A histidine in a loop, next to a patch of nonpolar strand residues, marked the binding site on this target, a cupin type-2 domain-containing protein from Fusobacterium. The binder was a nanobody. All structures and binding effects described here were computed, and would need experiments to confirm them.

Target sequence: MLGKVITEHGQVVNNQDIMVVHLHLKEGETIPPHNHPGRRIFFTVVEGEVEVYLNEEETYPLEPKKVLDFDGEARISVKALKESDIFVYLVVKR

Starting nanobody: EVQLVESGGRLVRTGGSLRLSCAASGRTIDDDVIGWFRQAPGKEREVVAAILIIFNATWHADFVKGRFTISRDNAKNTVYLQMNSLKPEDTAVYYCAARSINTLGDEYDYWGQGTQVTVSS

Folding the sequences together gives this model.
């Protein structure tokens, strides 16, 4: 089959080009600071509302219809302001 | 529920190397954040390194950056801390701890018993 519909949570794609992670966060849950050297990150919100912090300095509130695009060398952390469903696309830089 | 057991702590000379292991049982840690912490006598417990298993993403405290490396064995439910260029100030009890990336929490929920690392002059 040419396509695969992915509905599960977790690391749903991991190949030489891209990693895709599907997370569900409850209100108040956090993702601790970390980075993704060698990757460009596209952080998307399917449902809910989160705040993304880059290098513990820049704050980006995100909600559906917004995508945050950033260099994976930056440290990212996340706080869910509401119950949220997110996809993170981690593209290998070439 | 997850159970964590550290191993590998011992006496080592300044400049030496040591690898600690954190074996997890009871469930897979695929959706967890695993951290290494240390506590020296009379000091507060401090985070050394962490790995977000789902992202295979790592973080290291500045005071160990370039010397310590957290990693995971792809086939095992085990996380490692490789410690190089050890200094006497690295002497501490080292703990591994787990939290779920997807739970409401302020800190790590599950802790090992600790393993003693002693670095002699």
């Amino acid at each position: 089959m040419l396509g695969k519909v992915i509905t599960e949570h977790g690391q749903v794609v991991n190949n030489q080009d891209i990693m895709v992670v599907h997370l569900h966060l409850k209100e108040g849950e956090t993702i601790p600071p970390h980075n993704h050297p060698g990757r460009r990150i596209f952080f998307t919100v399917v449902e809910g509302e989160v705040e993304v912090y880059l290098n513990e300095e820049e704050t980006y509130p995100l909600e559906p219809k917004k995508v945050l695009d950033f260099d994976g060398e930056a440290r990212i952390s996340v706080k869910a302001l509401k119950e949220s469903d997110i996809f993170v696309y981690l593209v290998v830089k070439r | 529920e997850v159970q964590l057991v550290e191993s590998g702590g011992r006496l080592v000379r300044t400049g030496g190397s040591l690898r600690l292991s954190c074996a997890a049982s009871g469930r897979t840690i695929d959706d967890d954040v695993i951290g290494w912490f240390r506590q020296a006598p009379g000091k507060e417990r401090e985070v050394v390194a962490a790995i977000l298993i789902i992202f295979n993403a790592t973080w290291h405290a500045d005071f160990v950056k370039g010397r310590f490396t957290i990693s995971r064995d792809n086939a095992k439910n085990t996380v490692y801390l490789q410690m190089n260029s050890l200094k006497p100030e690295d002497t501490a009890v080292y703990y591994c701890a787990a939290r779920s990336i997807n739970t409401l929490g302020d800190e790590y929920d599950y802790w090992g018993q600790g393993t003693q690392v002693t670095v002699s002059s």

Numbering is sequential along each chain rather than by an antibody scheme, and every substitution belongs to the binder. At the start, Phe55 of the binder's CDR2 loop lay against that histidine, His36, and the target's Val21, Leu23, Val88 and Leu90. Ile54 met the target's Gly10, Gln11 and Val21, while Leu52 and Ala57 rested on its His34. From CDR3, Arg99, Ile101 and Leu104 touched the target between Gly28 and Pro32.

Leu52→Phe + Phe55→Ile + Arg99→Gly + Leu104→Gly was predicted to be strongly unfavorable. All four original side chains had touched the target, and the variant could not be placed reliably. Reshaping CDR2 while stripping side chains from CDR3 may have removed too much support at once.

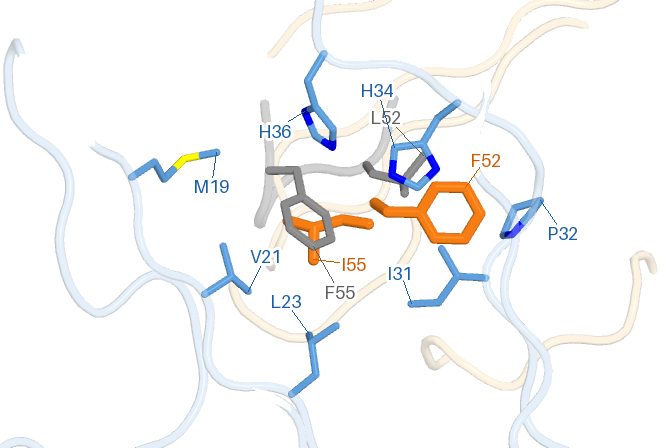
Phe55→Ile and Leu52→Phe near Val21, His34 and His36, with old side chains gray, new ones orange and target residues blue. In every panel, a dashed line is a polar contact in that particular model; the discussion ignores those that don't recur across predictions.

Next to the starting design, Asn56→Asp + Leu104→Pro was predicted to bind better. Asn56 had lacked a steady partner, whereas Asp56 hydrogen-bonded to the target's Gln11, whose amide can donate to a carboxylate. Pro104 gave up the leucine's contact with target Gly28 and Glu29, suggesting that it was dispensable. This variant became the working design.

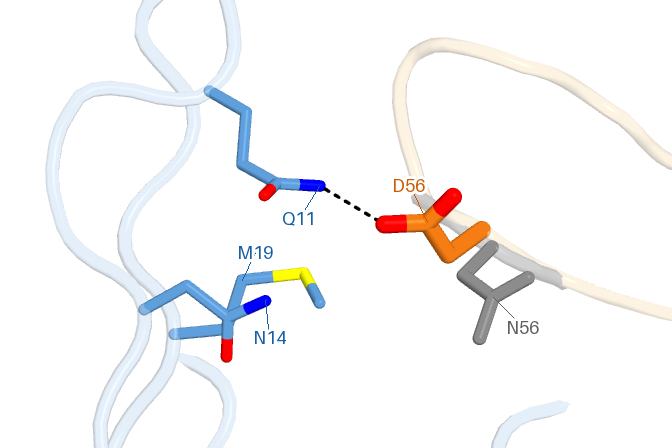
Asn56→Asp beside the target's Gln11, Asn14 and Met19.

For modelled binding, Arg99→Gly + Thr103→Ile was harmful. Position 103 gained backbone hydrogen bonding to the target's Thr30, but position 99 no longer grazed its Pro32, and Phe55 lost a contact with its His34. Glycine may have loosened CDR3, and the pair was dropped.

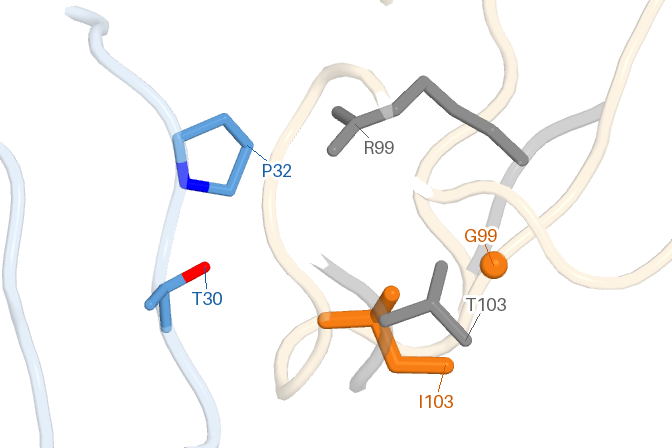
Thr103→Ile and Arg99→Gly with the target's Thr30 and Pro32.

Ser100→Asn + Ile101→Leu was computed to reduce affinity. Position 100 made no steady contact in either form. Ile101 had packed against the target's Ile31 and Pro32, which leucine only brushed, so a differently branched side chain of the same size seemed to fit less closely.

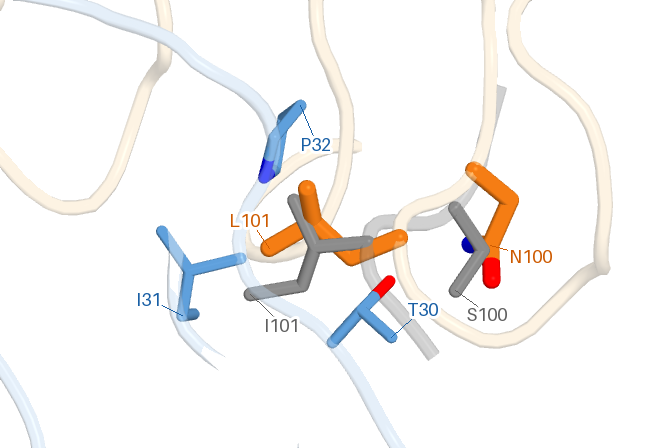
Ile101→Leu and Ser100→Asn near the target's Thr30, Ile31 and Pro32.

The prediction for Phe55→Leu + Ala57→Gly + Thr58→Ile + Thr103→Ser was favorable, and all four entered the working design. Leu55 kept the target's Val21, Leu23 and Val88, added Ile31, and gave up the ring's packing on Leu90 and the histidines, while its backbone hydrogen-bonded to His36. Gly57 skimmed the target's loop, and Ile58, unlike the threonine, paired backbones with Asn35 and leaned on Pro37 there.

Ser103 made no steady contact. Ile53 gained a backbone hydrogen bond to target Gln11, Asp56 moved from that residue to Met19, and Ile54 left target Val21. Smaller residues at 55 and 57 plausibly let CDR2 settle against the loop, though no substitution could be credited alone.

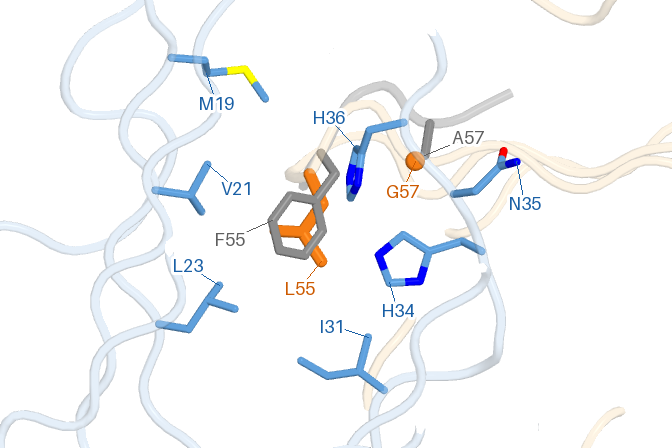
Phe55→Leu and Ala57→Gly among the target's Val21, Leu23, Ile31, Asn35 and His36.

Compared with the working design, Ile54→Tyr + Leu55→Ile + Gly57→Arg + Arg99→Gly was expected to bind far worse. No dependable pose emerged. Ile54 had fitted against the target's Gly10 and Leu23, and Gly57 beside its histidine loop, so much larger residues may have found no room.

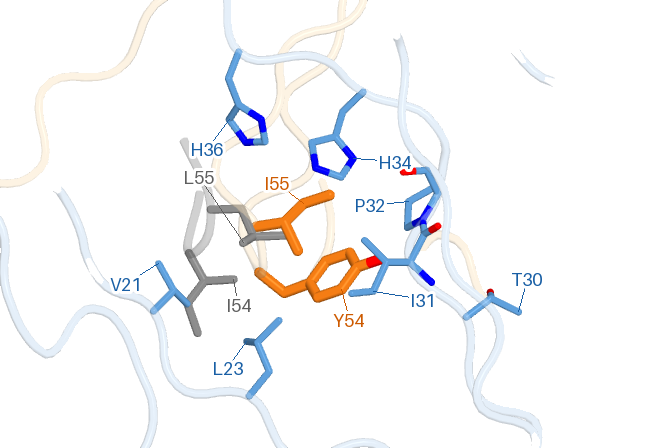
Leu55→Ile and Ile54→Tyr laid onto the earlier design's pose, near the target's Val21, Leu23 and His36.

Asp31→Asn + Ile54→Val made little difference to predicted binding and was not kept. The binder's residue 31, in CDR1, had no steady contact either way. Valine, a carbon shorter than isoleucine, retained target Gly10 and the backbone bond to Gln11 but lost Leu23. Ile53 also lost its bond to the target, apparently at little cost.

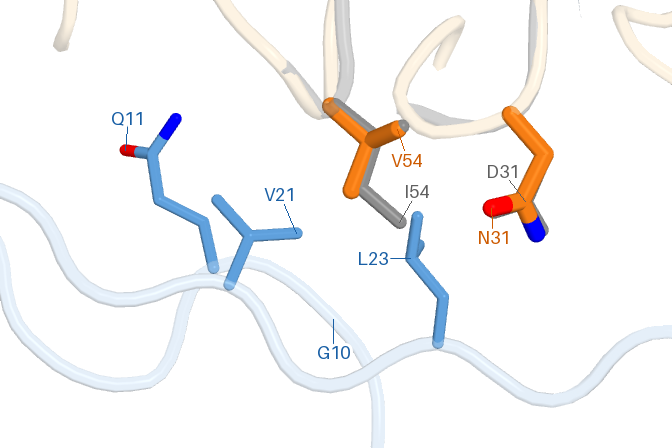
Ile54→Val and Asp31→Asn with the target's Gly10, Gln11, Val21 and Leu23.

Leu55→Phe + Trp59→Met lowered computed affinity. Phenylalanine added packing on the target's His34, His36 and Leu90, and Met59 settled on its Pro32 and His34, whereas tryptophan had only grazed Pro33 and Arg75. Although Leu52 lost target Pro32, the contacts mostly grew and did not explain the decline.

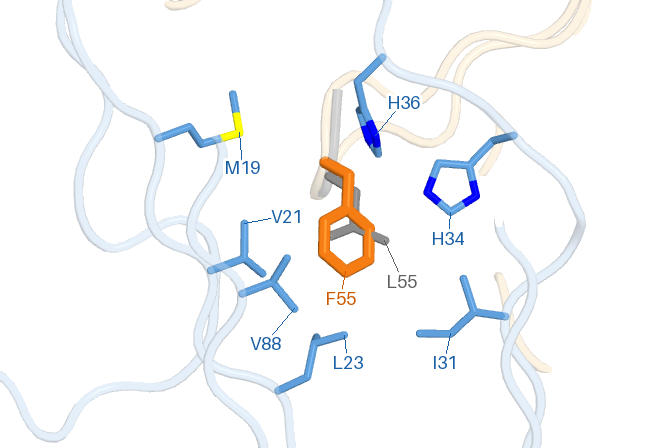
Leu55→Phe amid the target's Val21, Leu23, His34, His36 and Val88.

Ile54→Val + Arg99→Met was modelled as unfavorable. Val54 preserved the isoleucine's contacts, but Met99 lost the arginine's light touch on target Pro32, and Leu52 also left that proline. Since valine had been tolerated earlier, suspicion fell on the loss of arginine, perhaps through an effect on charge or loop shape.

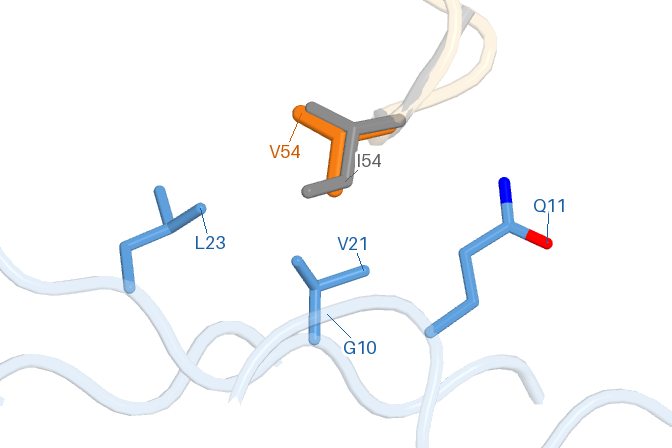
Ile54→Val beside the target's Gly10, Gln11, Val21 and Leu23.

Against the working design, Ile54→Val + Leu55→Pro + Gly57→Ala + Ile58→Thr was predicted to bind far worse. Its placement was uncertain. Proline restricts the backbone and has no amide hydrogen, which could have distorted CDR2 where Leu55 had bonded to target His36. Threonine also offered less nonpolar surface to target Pro37.

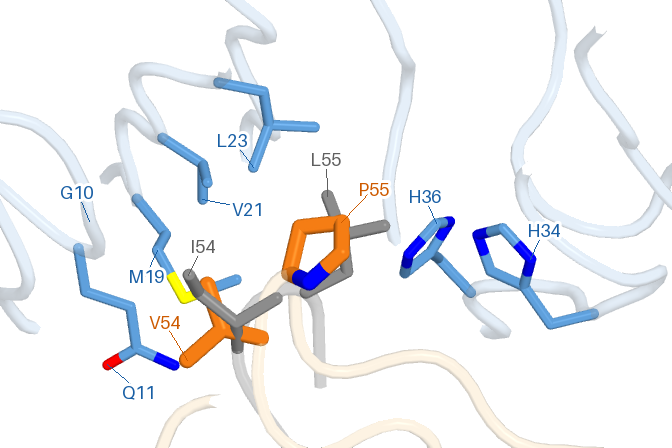
Leu55→Pro and Ile54→Val laid onto the earlier design's pose, near the target's Gln11, Val21 and His36.

For computed binding, Leu55→Phe + Gly57→Ala was harmful. Restoring these starting residues brought back packing on the target's His34 but removed the backbone bonds from position 55 to its His36 and from Ile53 to its Gln11. Ile58 and Ser103 remained, which suggested that the leucine and glycine pair had contributed to the earlier gain.

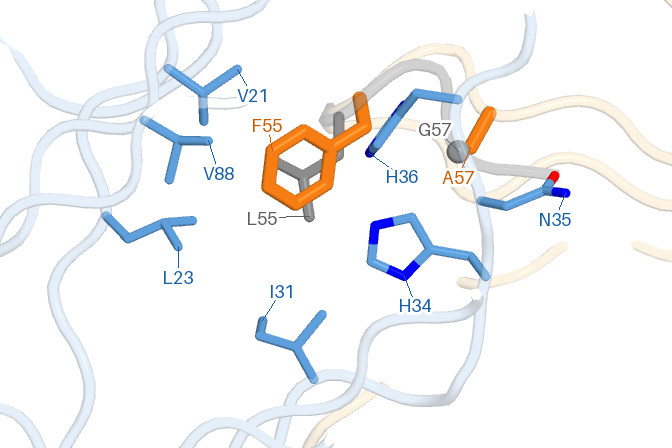
Leu55→Phe and Gly57→Ala with the target's Val21, His34, Asn35 and His36.

Ile54→Leu + Leu55→Gly + Gly57→Leu + Ile58→Glu sharply reduced predicted affinity. Without a trustworthy pose, the cause could only be inferred. Glycine removed the side chain that had covered the target's nonpolar patch, Leu57 added bulk beside its loop, and Glu58 put a charge where isoleucine had met its Pro37.

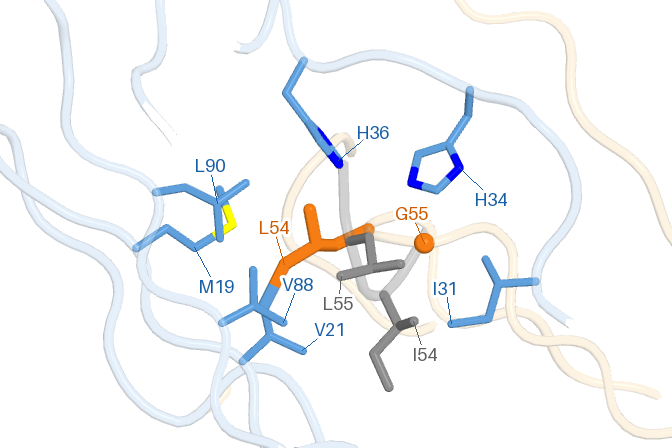
Leu55→Gly and Ile54→Leu near the target's Val21, Ile31, Val88 and Leu90.

Leu55→Phe + Gly57→Leu was computed to be strongly unfavorable. The binder adopted a different pose, with Leu57 on the target's Gly10 and Leu23 and Phe55 away from its His36 and Val88. Alanine at 57 had cost less alongside the same phenylalanine, consistent with limited room beside the histidine loop.

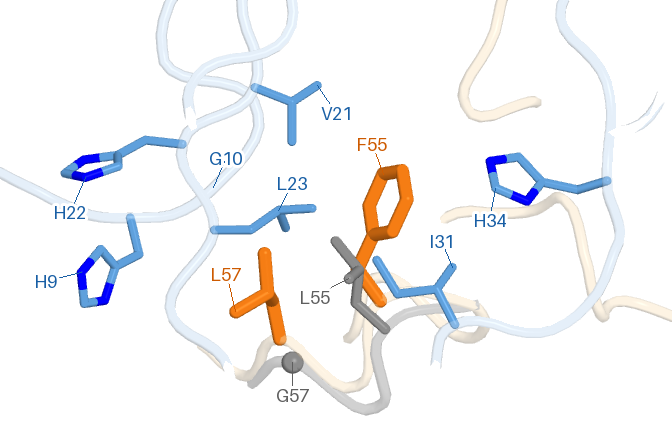
Leu55→Phe and Gly57→Leu near the target's Gly10, Val21, Leu23 and Ile31, with the old binder laid onto the new pose.

Relative to the working design, Leu52→Asp + Ile54→His was expected to bind far worse. Leu52 had covered the target's Pro32 and His34, and Ile54 its Gly10 and Leu23. Charged or polar replacements are costlier to bury, a plausible reason, although no reliable pose was available to check it.

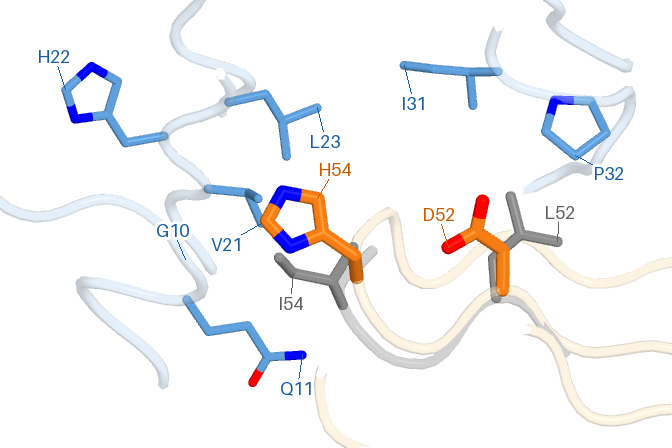
Ile54→His and Leu52→Asp laid onto the earlier design's pose, near the target's Gly10, Leu23 and Pro32.

For predicted binding, Ser100→Phe + Ile101→Phe was beneficial, and both were carried forward. Ile101 had by now only skimmed the target from Thr30 to Pro32, whereas Phe101 packed against its Ile31, probably helped by the ring's longer reach. Leu52 left target Pro32. Phe100, like the serine, had no steady contact, but an indirect contribution remained possible.

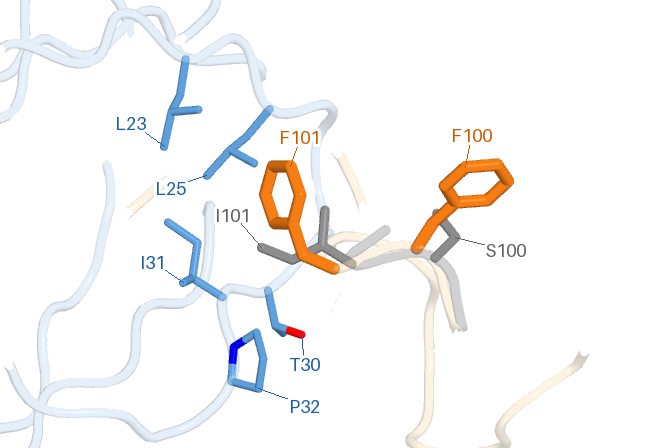
Ile101→Phe and Ser100→Phe near the target's Leu23, Leu25, Ile31 and Pro32.

Leu52→Ile + Leu55→Ile + Asp56→Gly + Asp106→Gly weakened modelled affinity. Ile55 touched the target's histidines but lost its Leu23, Ile31 and the backbone bond to His36, while Gly56 gave up target Met19. These losses seemingly outweighed new contacts from Ile52 to target Pro32 and from Asn102 to target Glu29. Position 106 stayed out of steady contact.

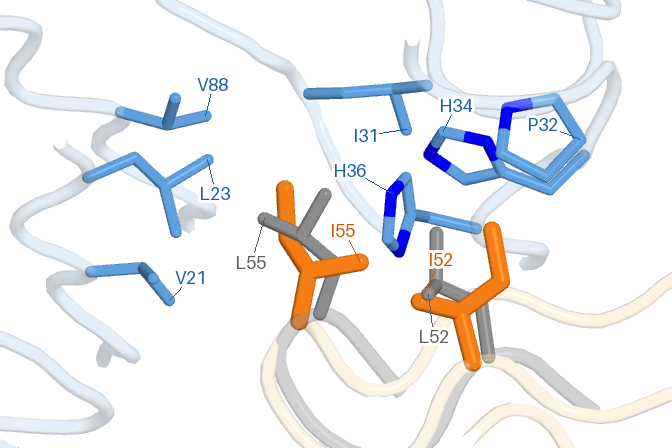
Leu55→Ile and Leu52→Ile among the target's Leu23, Ile31, Pro32 and His36.

Leu55→Ser + Ile58→Val had essentially no predicted effect and was not adopted. Serine left the nonpolar patch but lay against the target's His36 and hydrogen-bonded to it, and Val58 kept the isoleucine's contacts. Meanwhile Ile54 reached target Val21, Phe101 reached target Leu23, and Asn102 bonded to target Glu29, so other binder residues may have made up for the missing leucine.

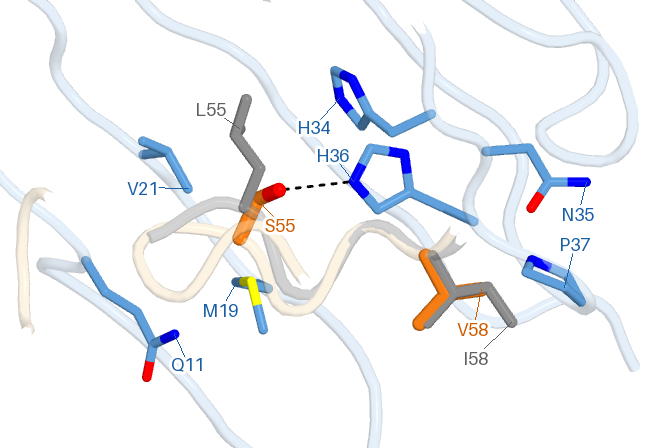
Leu55→Ser and Ile58→Val with the target's Val21, Asn35, His36 and Pro37.

Next to the working design, Leu52→Ile + Ile54→Val + Leu55→Ile + Arg99→Ala was computed to bind worse. Ile52 added target Pro32 and Val54 held its contacts, but Ile55 again missed the target's Leu23 and Ile31, this time reaching Leu90 and keeping the His36 bond. That poorer reach could have mattered, as could the loss of Arg99 or of the bond from Ile53 to target Gln11.

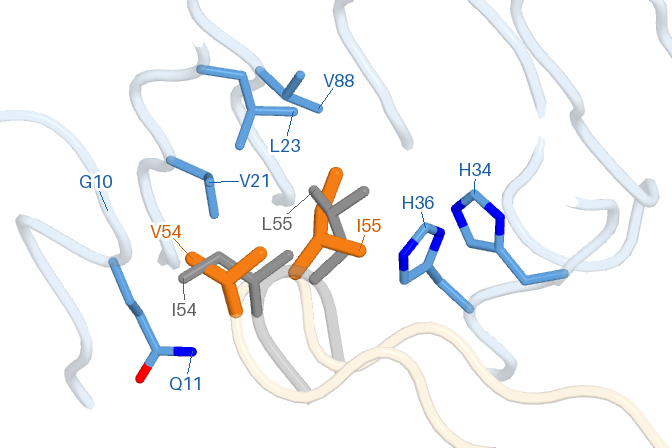
Leu55→Ile and Ile54→Val near the target's Gln11, Val21, Leu23 and His36.

For modelled binding, Ile53→Gln + Ile58→Gln + Phe101→Ile + Asn102→Gln was very harmful. The glutamines at 53 and 58 preserved their predecessors' contacts, though with more polar side chains. Ile101 merely brushed target Ile31, and position 102 exchanged packing on target Glu29 for a hydrogen bond to the backbone of target His24. Asp56 even gained a salt bridge to the target's Arg39, so the contacts did not account for so large a drop.

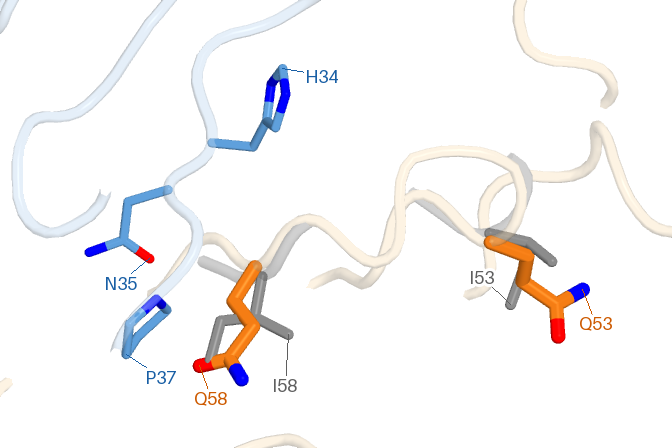
Ile58→Gln and Ile53→Gln with the target's His34, Asn35 and Pro37.

The best design overall carried Phe55→Leu + Asn56→Asp + Ala57→Gly + Thr58→Ile + Ser100→Phe + Ile101→Phe + Thr103→Ser + Leu104→Pro. It was predicted to bind far better than the start, with a confidently modelled interface.

Final nanobody: EVQLVESGGRLVRTGGSLRLSCAASGRTIDDDVIGWFRQAPGKEREVVAAILIILDGIWHADFVKGRFTISRDNAKNTVYLQMNSLKPEDTAVYYCAARFFNSPGDEYDYWGQGTQVTVSS

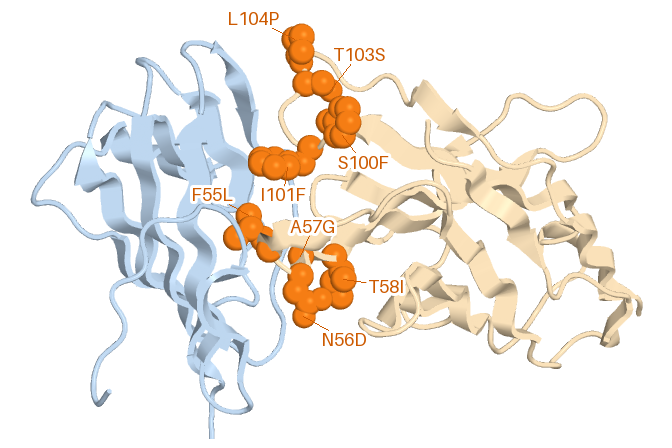
The whole final complex, with the target pale blue, the binder pale orange and side chains that differ from the start as orange spheres.

The predictions favored a binder whose CDR2 combined nonpolar packing with backbone hydrogen bonds to the target's Gln11, Asn35 and His36. That meant medium-sized aliphatic side chains at binder positions 52, 54 and 58, facing the target's His34, Gly10 and Pro37 respectively, with valine tolerated at 54 and 58. At 55, leucine on the Val21, Leu23, Ile31 and Val88 patch fared better than variants carrying phenylalanine or isoleucine, although serine was tolerated when neighbors covered part of that patch. Aspartate at 56, glycine at 57 and phenylalanines at 100 and 101, the latter against target Ile31, completed the favored pattern.

The predictions disfavored variants with bulk at 57, proline or glycine at 55, and charged or large polar residues at 52, 54 or 58. Every variant that replaced Arg99 also fell behind, despite its slight contact. Because substitutions always came in groups, these preferences remained inferences, and extra contacts alone did not guarantee better predicted binding.